# Mutating an antibody Fv against a Bacillales Immunity protein 30 domain-containing protein

Target sequence: MEEWDYNELREYVCEVFTDSVDDGLNSLQAGGRCLYEFANVIEEGETERSVFYLSLLELQLKNGMISSRVYDVAKNIIDNFAVEQYASELNSEEILDLMELVNLLKNNILKIEACIIGE

Starting Fv, numbered sequentially along each chain: VH: QVQLVESGGGVVQPGRSLRLSCAASGFRLRFYKMHWVRQAPGKGLEWVAVMKVKGGSTDYVDSVKGRFTISRDNSKNTLYLQMNRLRAEDTAVYYCARLPPNLAWLSGVGDFTKKDVWGQGTTVTVSS VL: DIQMTQSPSSLSASVGDRVTITCRASQGIGERLGWYQQKPGKAPKRLIYAASNLVSGVPSRFSGSGSGTEFTLTISSVQPEDFVTYYCLQDYKNPWTFGGGTKVEIK

Modelled complex:
Amino acid sequence: MEEWDYNELREYVCEVFTDSVDDGLNSLQAGGRCLYEFANVIEEGETERSVFYLSLLELQLKNGMISSRVYDVAKNIIDNFAVEQYASELNSEEILDLMELVNLLKNNILKIEACIIGE
Amino acid sequence: QVQLVESGGGVVQPGRSLRLSCAASGFRLRFYKMHWVRQAPGKGLEWVAVMKVKGGSTDYVDSVKGRFTISRDNSKNTLYLQMNRLRAEDTAVYYCARLPPNLAWLSGVGDFTKKDVWGQGTTVTVSS
Amino acid sequence: DIQMTQSPSSLSASVGDRVTITCRASQGIGERLGWYQQKPGKAPKRLIYAASNLVSGVPSRFSGSGSGTEFTLTISSVQPEDFVTYYCLQDYKNPWTFGGGTKVEIK
């Protein structure tokens, strides 16, 4: 039986994004690379999808340019966030880490919206 | 460099077993849906099995269900196909592959569409 | 299971000809269809994803169309390297299924 580690997923999303930026892609292009590379993860389930999009929104925020696609999906996840949705798949540490990420993004929503690039 | 390399093929008698290996490099296997695809001599392509991203989620073509088991070892970054009770009809070249999904929305994320990753194939011959 | 009926099974063409290959699905699959090229002794190579999207680095003479149950691969002007075998693949539902293949032969 194979165990799934959602913190490792967040780490790998960060790795792919950071490597893309180091290769000369801007934040929008790096986000597109992540959407392509993690397309199968996004299809696997709602928990995987949520962890991916929230992580990517944070990375794009830190790089100052946020795609409208990532914002729209992540915002919906933030607005509808309930710990109960994740309790069957995340351990207590992972839940706390996810809650912390959601709260960080909520507290920065005005900054996030200022960084959205519509094109 | 993203690469897949199969091994473990050979000539075996009907009813015997083989385990195929697929070593991945340049990417973390655990975060991708992985497939086995086979091709009998002079015939077309046949999808055999998938290991989904989340463990325990596998699926198979009907002709191999109950006989073949796909698995992976994330510490070795290696995919496996355990093939039991082999039949003459299992004779084929076996490919492992990383296959991005055919999703229309992927065209909207820019021009970063990547090619599939396929191994070179390993040959299994089941004959008496 | 979804059956993929690919036609023709073979065809002959001259360099510069327009080639059309068709796949029909036994039920609706939306746009969940890829087109593959396979050279003898080599692994397949995807040319088209999601029915109509050209994979990066594939020559623009290749194009795909269709949705639902009817899909077409077109080569607008066949080149010497294109005389190989082509397959469609649906990934809408497991088990994934390939079409039977189309061998494009030089006339």

All structures and binding effects described here come from computation, not measurement.

## The heavy-chain CDR loops

If the binder carried heavy-chain Y32N and K52R, would its predicted binding get stronger? No, it would weaken greatly. In the starting design, our first template, Y32 in CDR-H1 hydrogen-bonds to target Y12 and E37, while K52 in CDR-H2 only grazes target E44. The mutant has no reliable pose. Asparagine may be too short to replace tyrosine's bonds, though the arginine could also contribute.

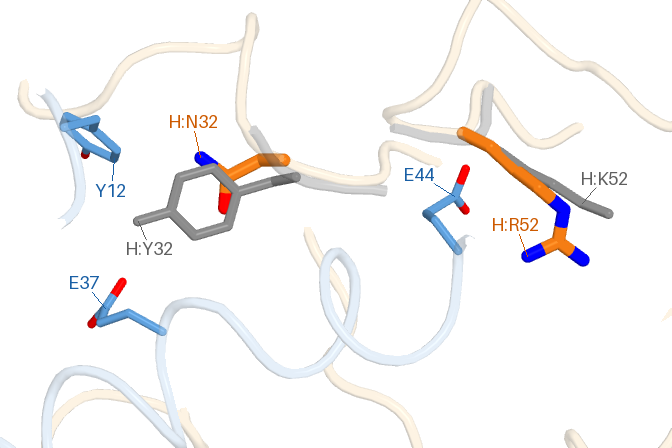
Heavy-chain Y32N and K52R, laid onto the template's pose by target Y12, E37 and E44, with old side chains gray, new ones orange and target residues blue. Each close-up shows one of several predicted models, with close polar atoms joined by dashes; the description keeps to bonds found in a majority of the models.

Is predicted binding increased, decreased or unchanged by heavy-chain F112E and T113S? Decreased. In CDR-H3, F112 rests against target Q29 and G32, and T113 makes no lasting contact. This mutant cannot be placed with confidence either. Trading a ring for a carboxylate plausibly removes packing and adds a charge unsuited to this acidic target.

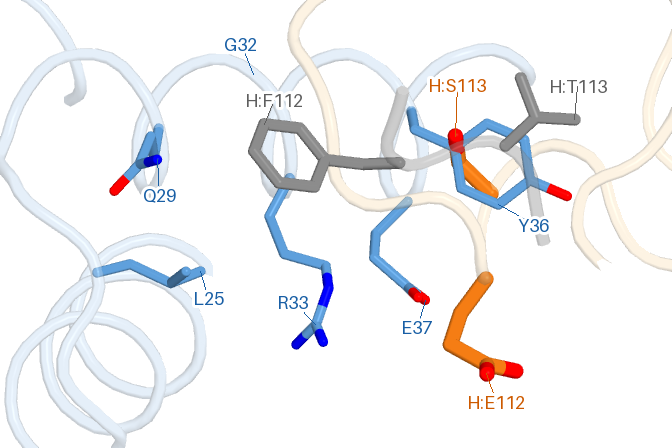
Heavy-chain F112E and T113S, laid onto the template's pose near target Q29, G32 and Y36.

Are heavy-chain R30K and K114Y predicted to help or harm binding? They help. Lysine at 30, in CDR-H1, keeps arginine's salt bridge to target E8, packs against target E3 and W4, and hydrogen-bonds to the E3 backbone. In CDR-H3, tyrosine at 114 still packs on target Y36, losing a backbone hydrogen bond but removing a positive charge close to target R33.

The pose shifts, bringing heavy-chain W105 against target I42 and R69, and heavy-chain V109 against target Y36. Relieved repulsion and broader packing may both matter, and both mutations enter the template.

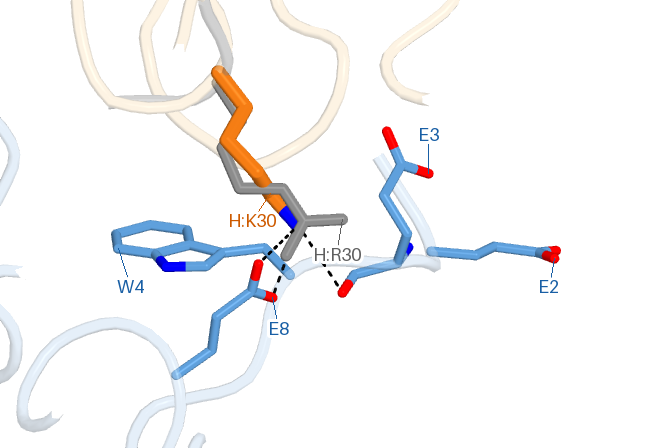
Heavy-chain R30K beside target E2, E3, W4 and E8.

## CDR-H3 and light-chain CDR-L1

What word describes the predicted binding consequence of heavy-chain F112Y with light-chain R32P? Decline, and a steep one. F112 lies against target G32, R33 and Y36, whereas tyrosine keeps only R33. Proline in CDR-L1 removes the light chain's salt bridge to target E43. Heavy-chain F31 gains target V41, but heavy-chain W105, L106 and V109 each lose some packing. The lost charge pair and a loosened CDR-H3 are both plausible causes.

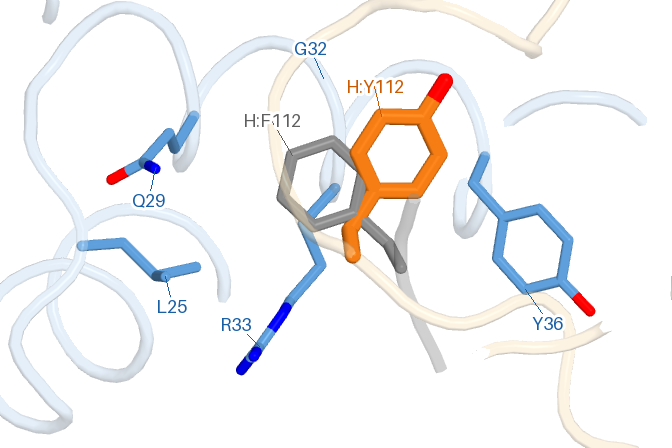
Heavy-chain F112Y beside target G32, R33 and Y36.

## CDR-H1 and CDR-H2

Do heavy-chain R28P and K52S hurt predicted binding? No, they help. Proline at 28 retains packing on target Y12, although arginine's salt bridges to target E8 and E15 and its backbone bond to Y12 disappear. Serine at 52 hydrogen-bonds to target E44, which lysine hardly reached. Heavy-chain V53 adds a backbone bond to E44 and heavy-chain P101 meets target N40, while heavy-chain K30 loses some contact.

A short, well-placed hydroxyl, perhaps with a stiffer CDR-H1, seems to outweigh the lost salt bridges. Both mutations join the template.

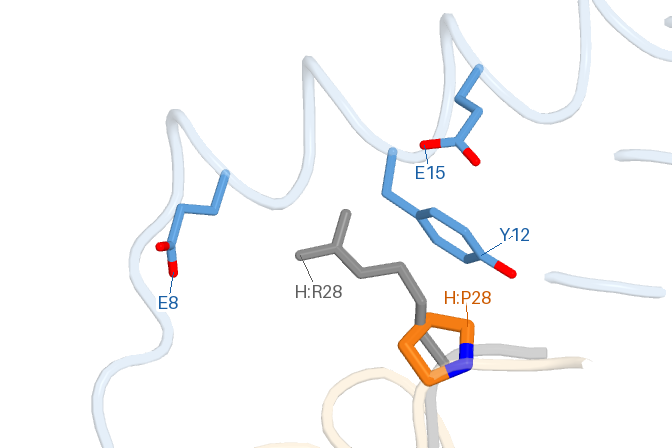
Heavy-chain R28P beside target E8, Y12 and E15.

Do heavy-chain K54D and G55D leave predicted binding better or worse than the template's? Much worse. K54 packs against target W4 and Y6 and hydrogen-bonds to Y6, while G55 skims target E2. The mutant adopts a different pose, with D54 only brushing target D19 and R33 and D55 making no lasting contact. Two carboxylates are probably repelled by the glutamates that CDR-H2 normally faces.

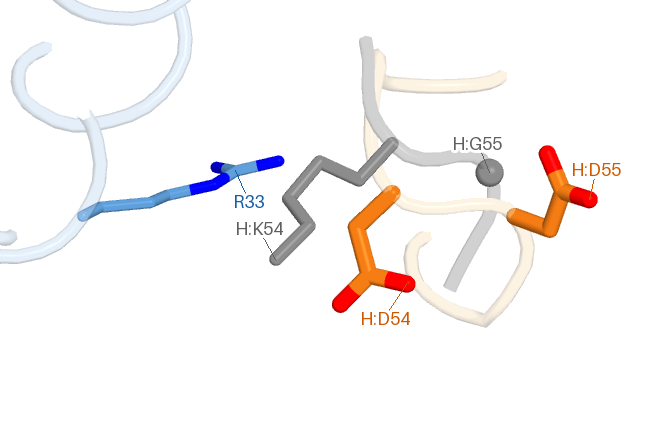
Heavy-chain K54D and G55D near target R33, with the old binder laid onto the new pose.

## Side chains facing the target's helices and loops

Would heavy-chain F31M and V109L make predicted binding stronger? No, it would weaken instead. Methionine at 31 touches the same target residues as phenylalanine: W4, E8, L9 and Y12. Leucine at 109 keeps target L35, Y36 and R69 but loses G32. Such similar contacts explain little, although a flexible methionine may fill this aromatic-lined site less snugly than a flat ring. The template stands.

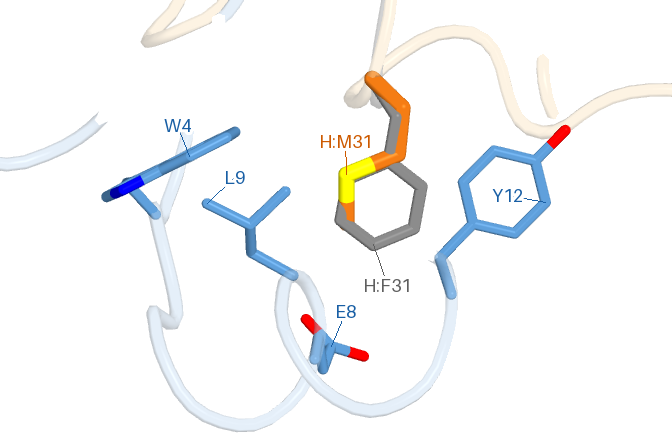
Heavy-chain F31M among target W4, E8, L9 and Y12.

How should the predicted effect of heavy-chain G55D and F112R on binding be classified? Decreased, sharply. Aspartate at 55 puts negative charge close to target E44. Arginine at 112 abandons phenylalanine's packing on target L25, Q29, G32 and R33, perhaps repelled by R33. The pose shifts, heavy-chain S52 loses its bond to E44, and heavy-chain V53 leaves target V41. Either charge could be responsible.

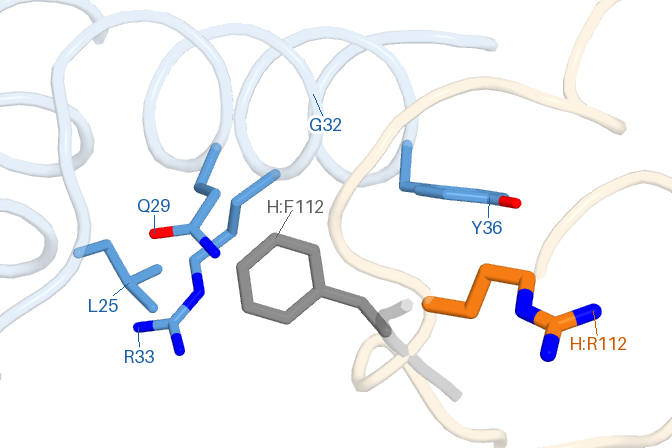
Heavy-chain F112R near target L25, Q29, G32 and R33.

Do heavy-chain K30Y and K54N help or harm predicted binding? They harm it greatly. The template's K30 makes a salt bridge to target E8 and a backbone bond to target W4, and K54 engages target W4 and Y6. In a shifted pose, both replacements hydrogen-bond to target E37 instead. Heavy-chain F31 trades target E8 and L9 for V16, and heavy-chain Y32 loses its bond to target Y12. The lysines may help hold these loops in register.

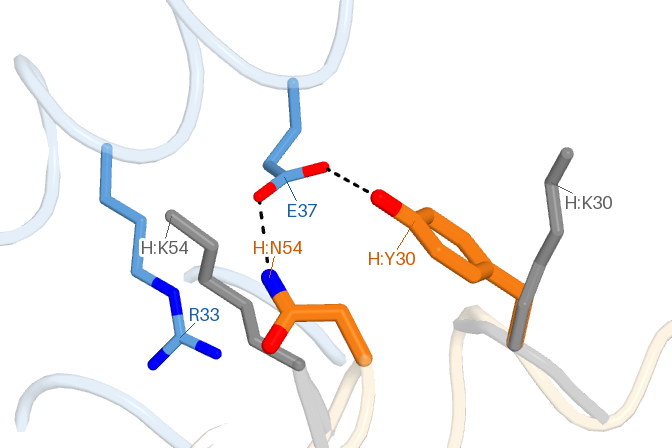
Heavy-chain K30Y and K54N near target R33 and E37, with the old binder laid onto the new pose.

## CDR-H2 and target E44

What is the predicted binding consequence of heavy-chain S52T and G55K? None, or nearly so. Threonine only grazes target E44, losing serine's hydrogen bond. Lysine at 55 gains a backbone bond to E44 and a salt bridge to target E89. Meanwhile, heavy-chain V53 loses its backbone bond to E44, and heavy-chain K54 its bond to target Y6. Gains and losses appear to cancel, and the template is retained.

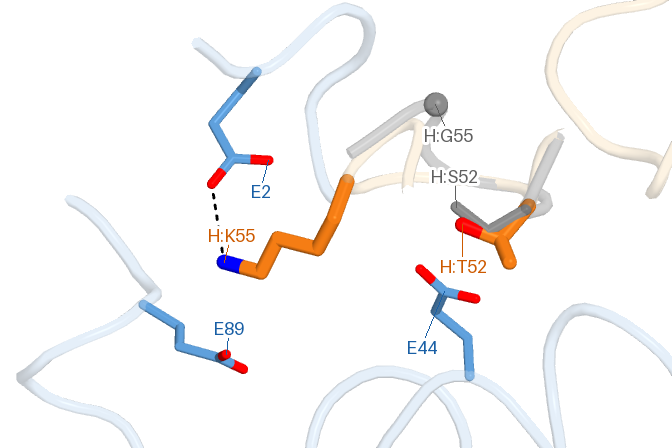
Heavy-chain S52T and G55K near target E2, E44 and E89, with the old binder laid onto the new pose.

Do heavy-chain V53D and K54Y hurt predicted binding? Yes, severely. V53 nestles among target W4, N40, V41 and E44, next to K54's contacts with target W4 and Y6. The mutant yields no dependable pose. Placing a carboxylate in a partly hydrophobic site beside E44, while removing the neighboring positive charge, is a likely explanation.

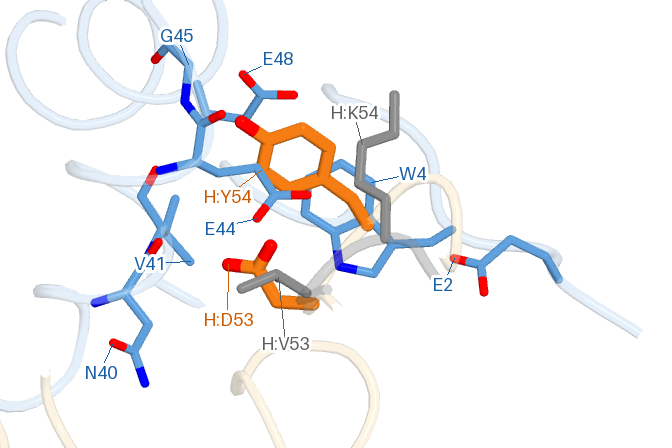
Heavy-chain V53D and K54Y, laid onto the template's pose near target W4, V41, E44 and E48.

## CDR-H1, CDR-L3 and CDR-H3

Is predicted binding better or worse than the template's with heavy-chain M34I and light-chain W96A? Better. Neither position, in CDR-H1 and CDR-L3 respectively, touches the target consistently before or after, and heavy-chain V53 even loses contact with target V41. The contacts do not explain the gain. Altered packing within the Fv might reposition its loops. Both mutations are carried into the template.

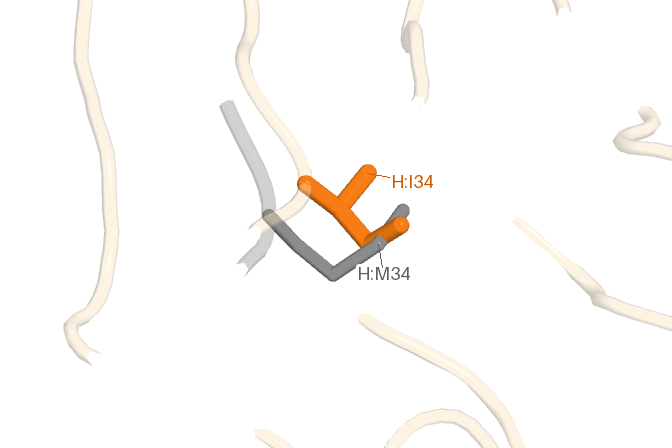
Heavy-chain M34I, with no target residue close enough to be drawn.

If the binder carried heavy-chain F31Y and L106I, would predicted binding strengthen? No, it would weaken. Tyrosine at 31 keeps target W4, L9 and Y12, exchanges E8 for V41, and hydrogen-bonds to the L9 backbone. Isoleucine at 106 packs on target L35 and Y36, as leucine does. Heavy-chain K33 gains a backbone bond to target N40, but heavy-chain P101 leaves N40 and heavy-chain V109 leaves L35. The new bonds apparently fail to compensate for disturbed packing.

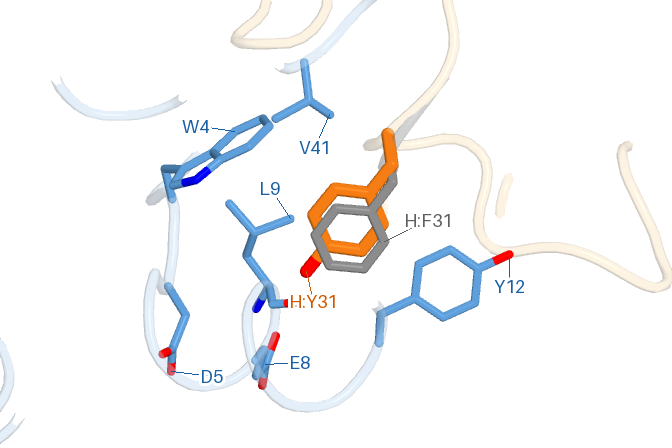
Heavy-chain F31Y beside target W4, E8, L9, Y12 and V41.

## Around target W4 and V41

Is predicted binding increased, decreased or unchanged by heavy-chain V53I and G110P? Essentially unchanged. Isoleucine preserves valine's packing on target W4 and N40 and its backbone bond to target E44, and also reaches target V41. Position 110 in CDR-H3 only brushes target Y36 as either glycine or proline. Both seem tolerated, but neither is carried forward.

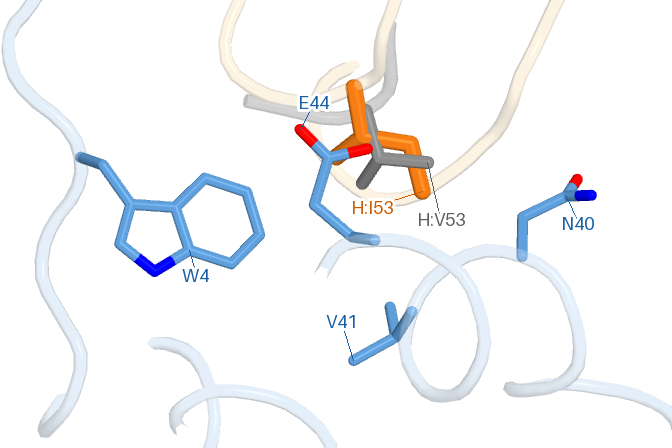
Heavy-chain V53I among target W4, N40, V41 and E44.

Are heavy-chain V53Y and G56R expected to help or harm binding? They harm it. Tyrosine packs on target W4, V41, E44 and E48 but gives up N40 and the backbone bond to E44. Arginine at 56, where glycine skims target M1, forms salt bridges to E48 and target E89. However, heavy-chain K54 loses its backbone bond and packing with E44, and heavy-chain K33 leaves N40. The bulkier pair may push CDR-H2 out of place.

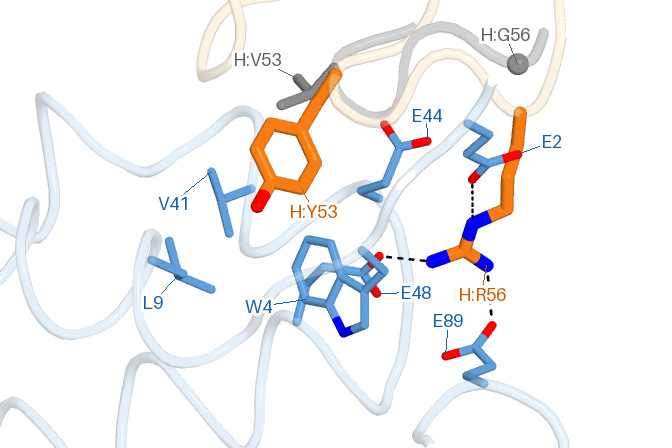
Heavy-chain V53Y and G56R near target W4, V41, E44, E48 and E89.

## What the target wants from a binder

The best design carries heavy-chain R28P, R30K, M34I, K52S and K114Y with light-chain W96A. It has a confidently modelled interface and far better predicted binding than the start.

Final sequence: VH: QVQLVESGGGVVQPGRSLRLSCAASGFPLKFYKIHWVRQAPGKGLEWVAVMSVKGGSTDYVDSVKGRFTISRDNSKNTLYLQMNRLRAEDTAVYYCARLPPNLAWLSGVGDFTYKDVWGQGTTVTVSS VL: DIQMTQSPSSLSASVGDRVTITCRASQGIGERLGWYQQKPGKAPKRLIYAASNLVSGVPSRFSGSGSGTEFTLTISSVQPEDFVTYYCLQDYKNPATFGGGTKVEIK

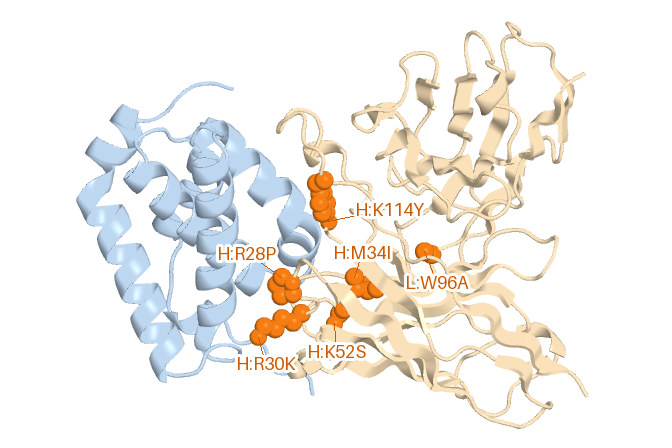
The final complex, with the target pale blue, the binder pale orange and side chains that differ from the start as orange spheres.

Because the mutations come in pairs, single-position preferences are inferences. In CDR-H1, the predictions favor phenylalanine at heavy-chain 31 against target W4, L9 and Y12, flanked by lysine at 30 for target E8 and tyrosine at 32 for target Y12 and E37. In CDR-H2, they favor a small hydrogen-bonding serine at 52 for target E44, valine or isoleucine at 53, and lysine at 54, which in the final model pairs with target E48 and E89.

The helical face around target L35 and Y36 suits nonpolar and aromatic side chains, supplied by heavy-chain W105, L106, V109, F112 and Y114. Heavy-chain R98 and light-chain R32 add salt bridges to target E37 and E43, respectively.

The predictions argue against acidic residues at heavy-chain 53 to 55, replacing heavy-chain F31, K54 or F112, and crowding CDR-H2 with bulky side chains. Even on this acidic target, extra salt bridges bring no predicted gain in the mutants where they displace existing hydrogen bonds and packing.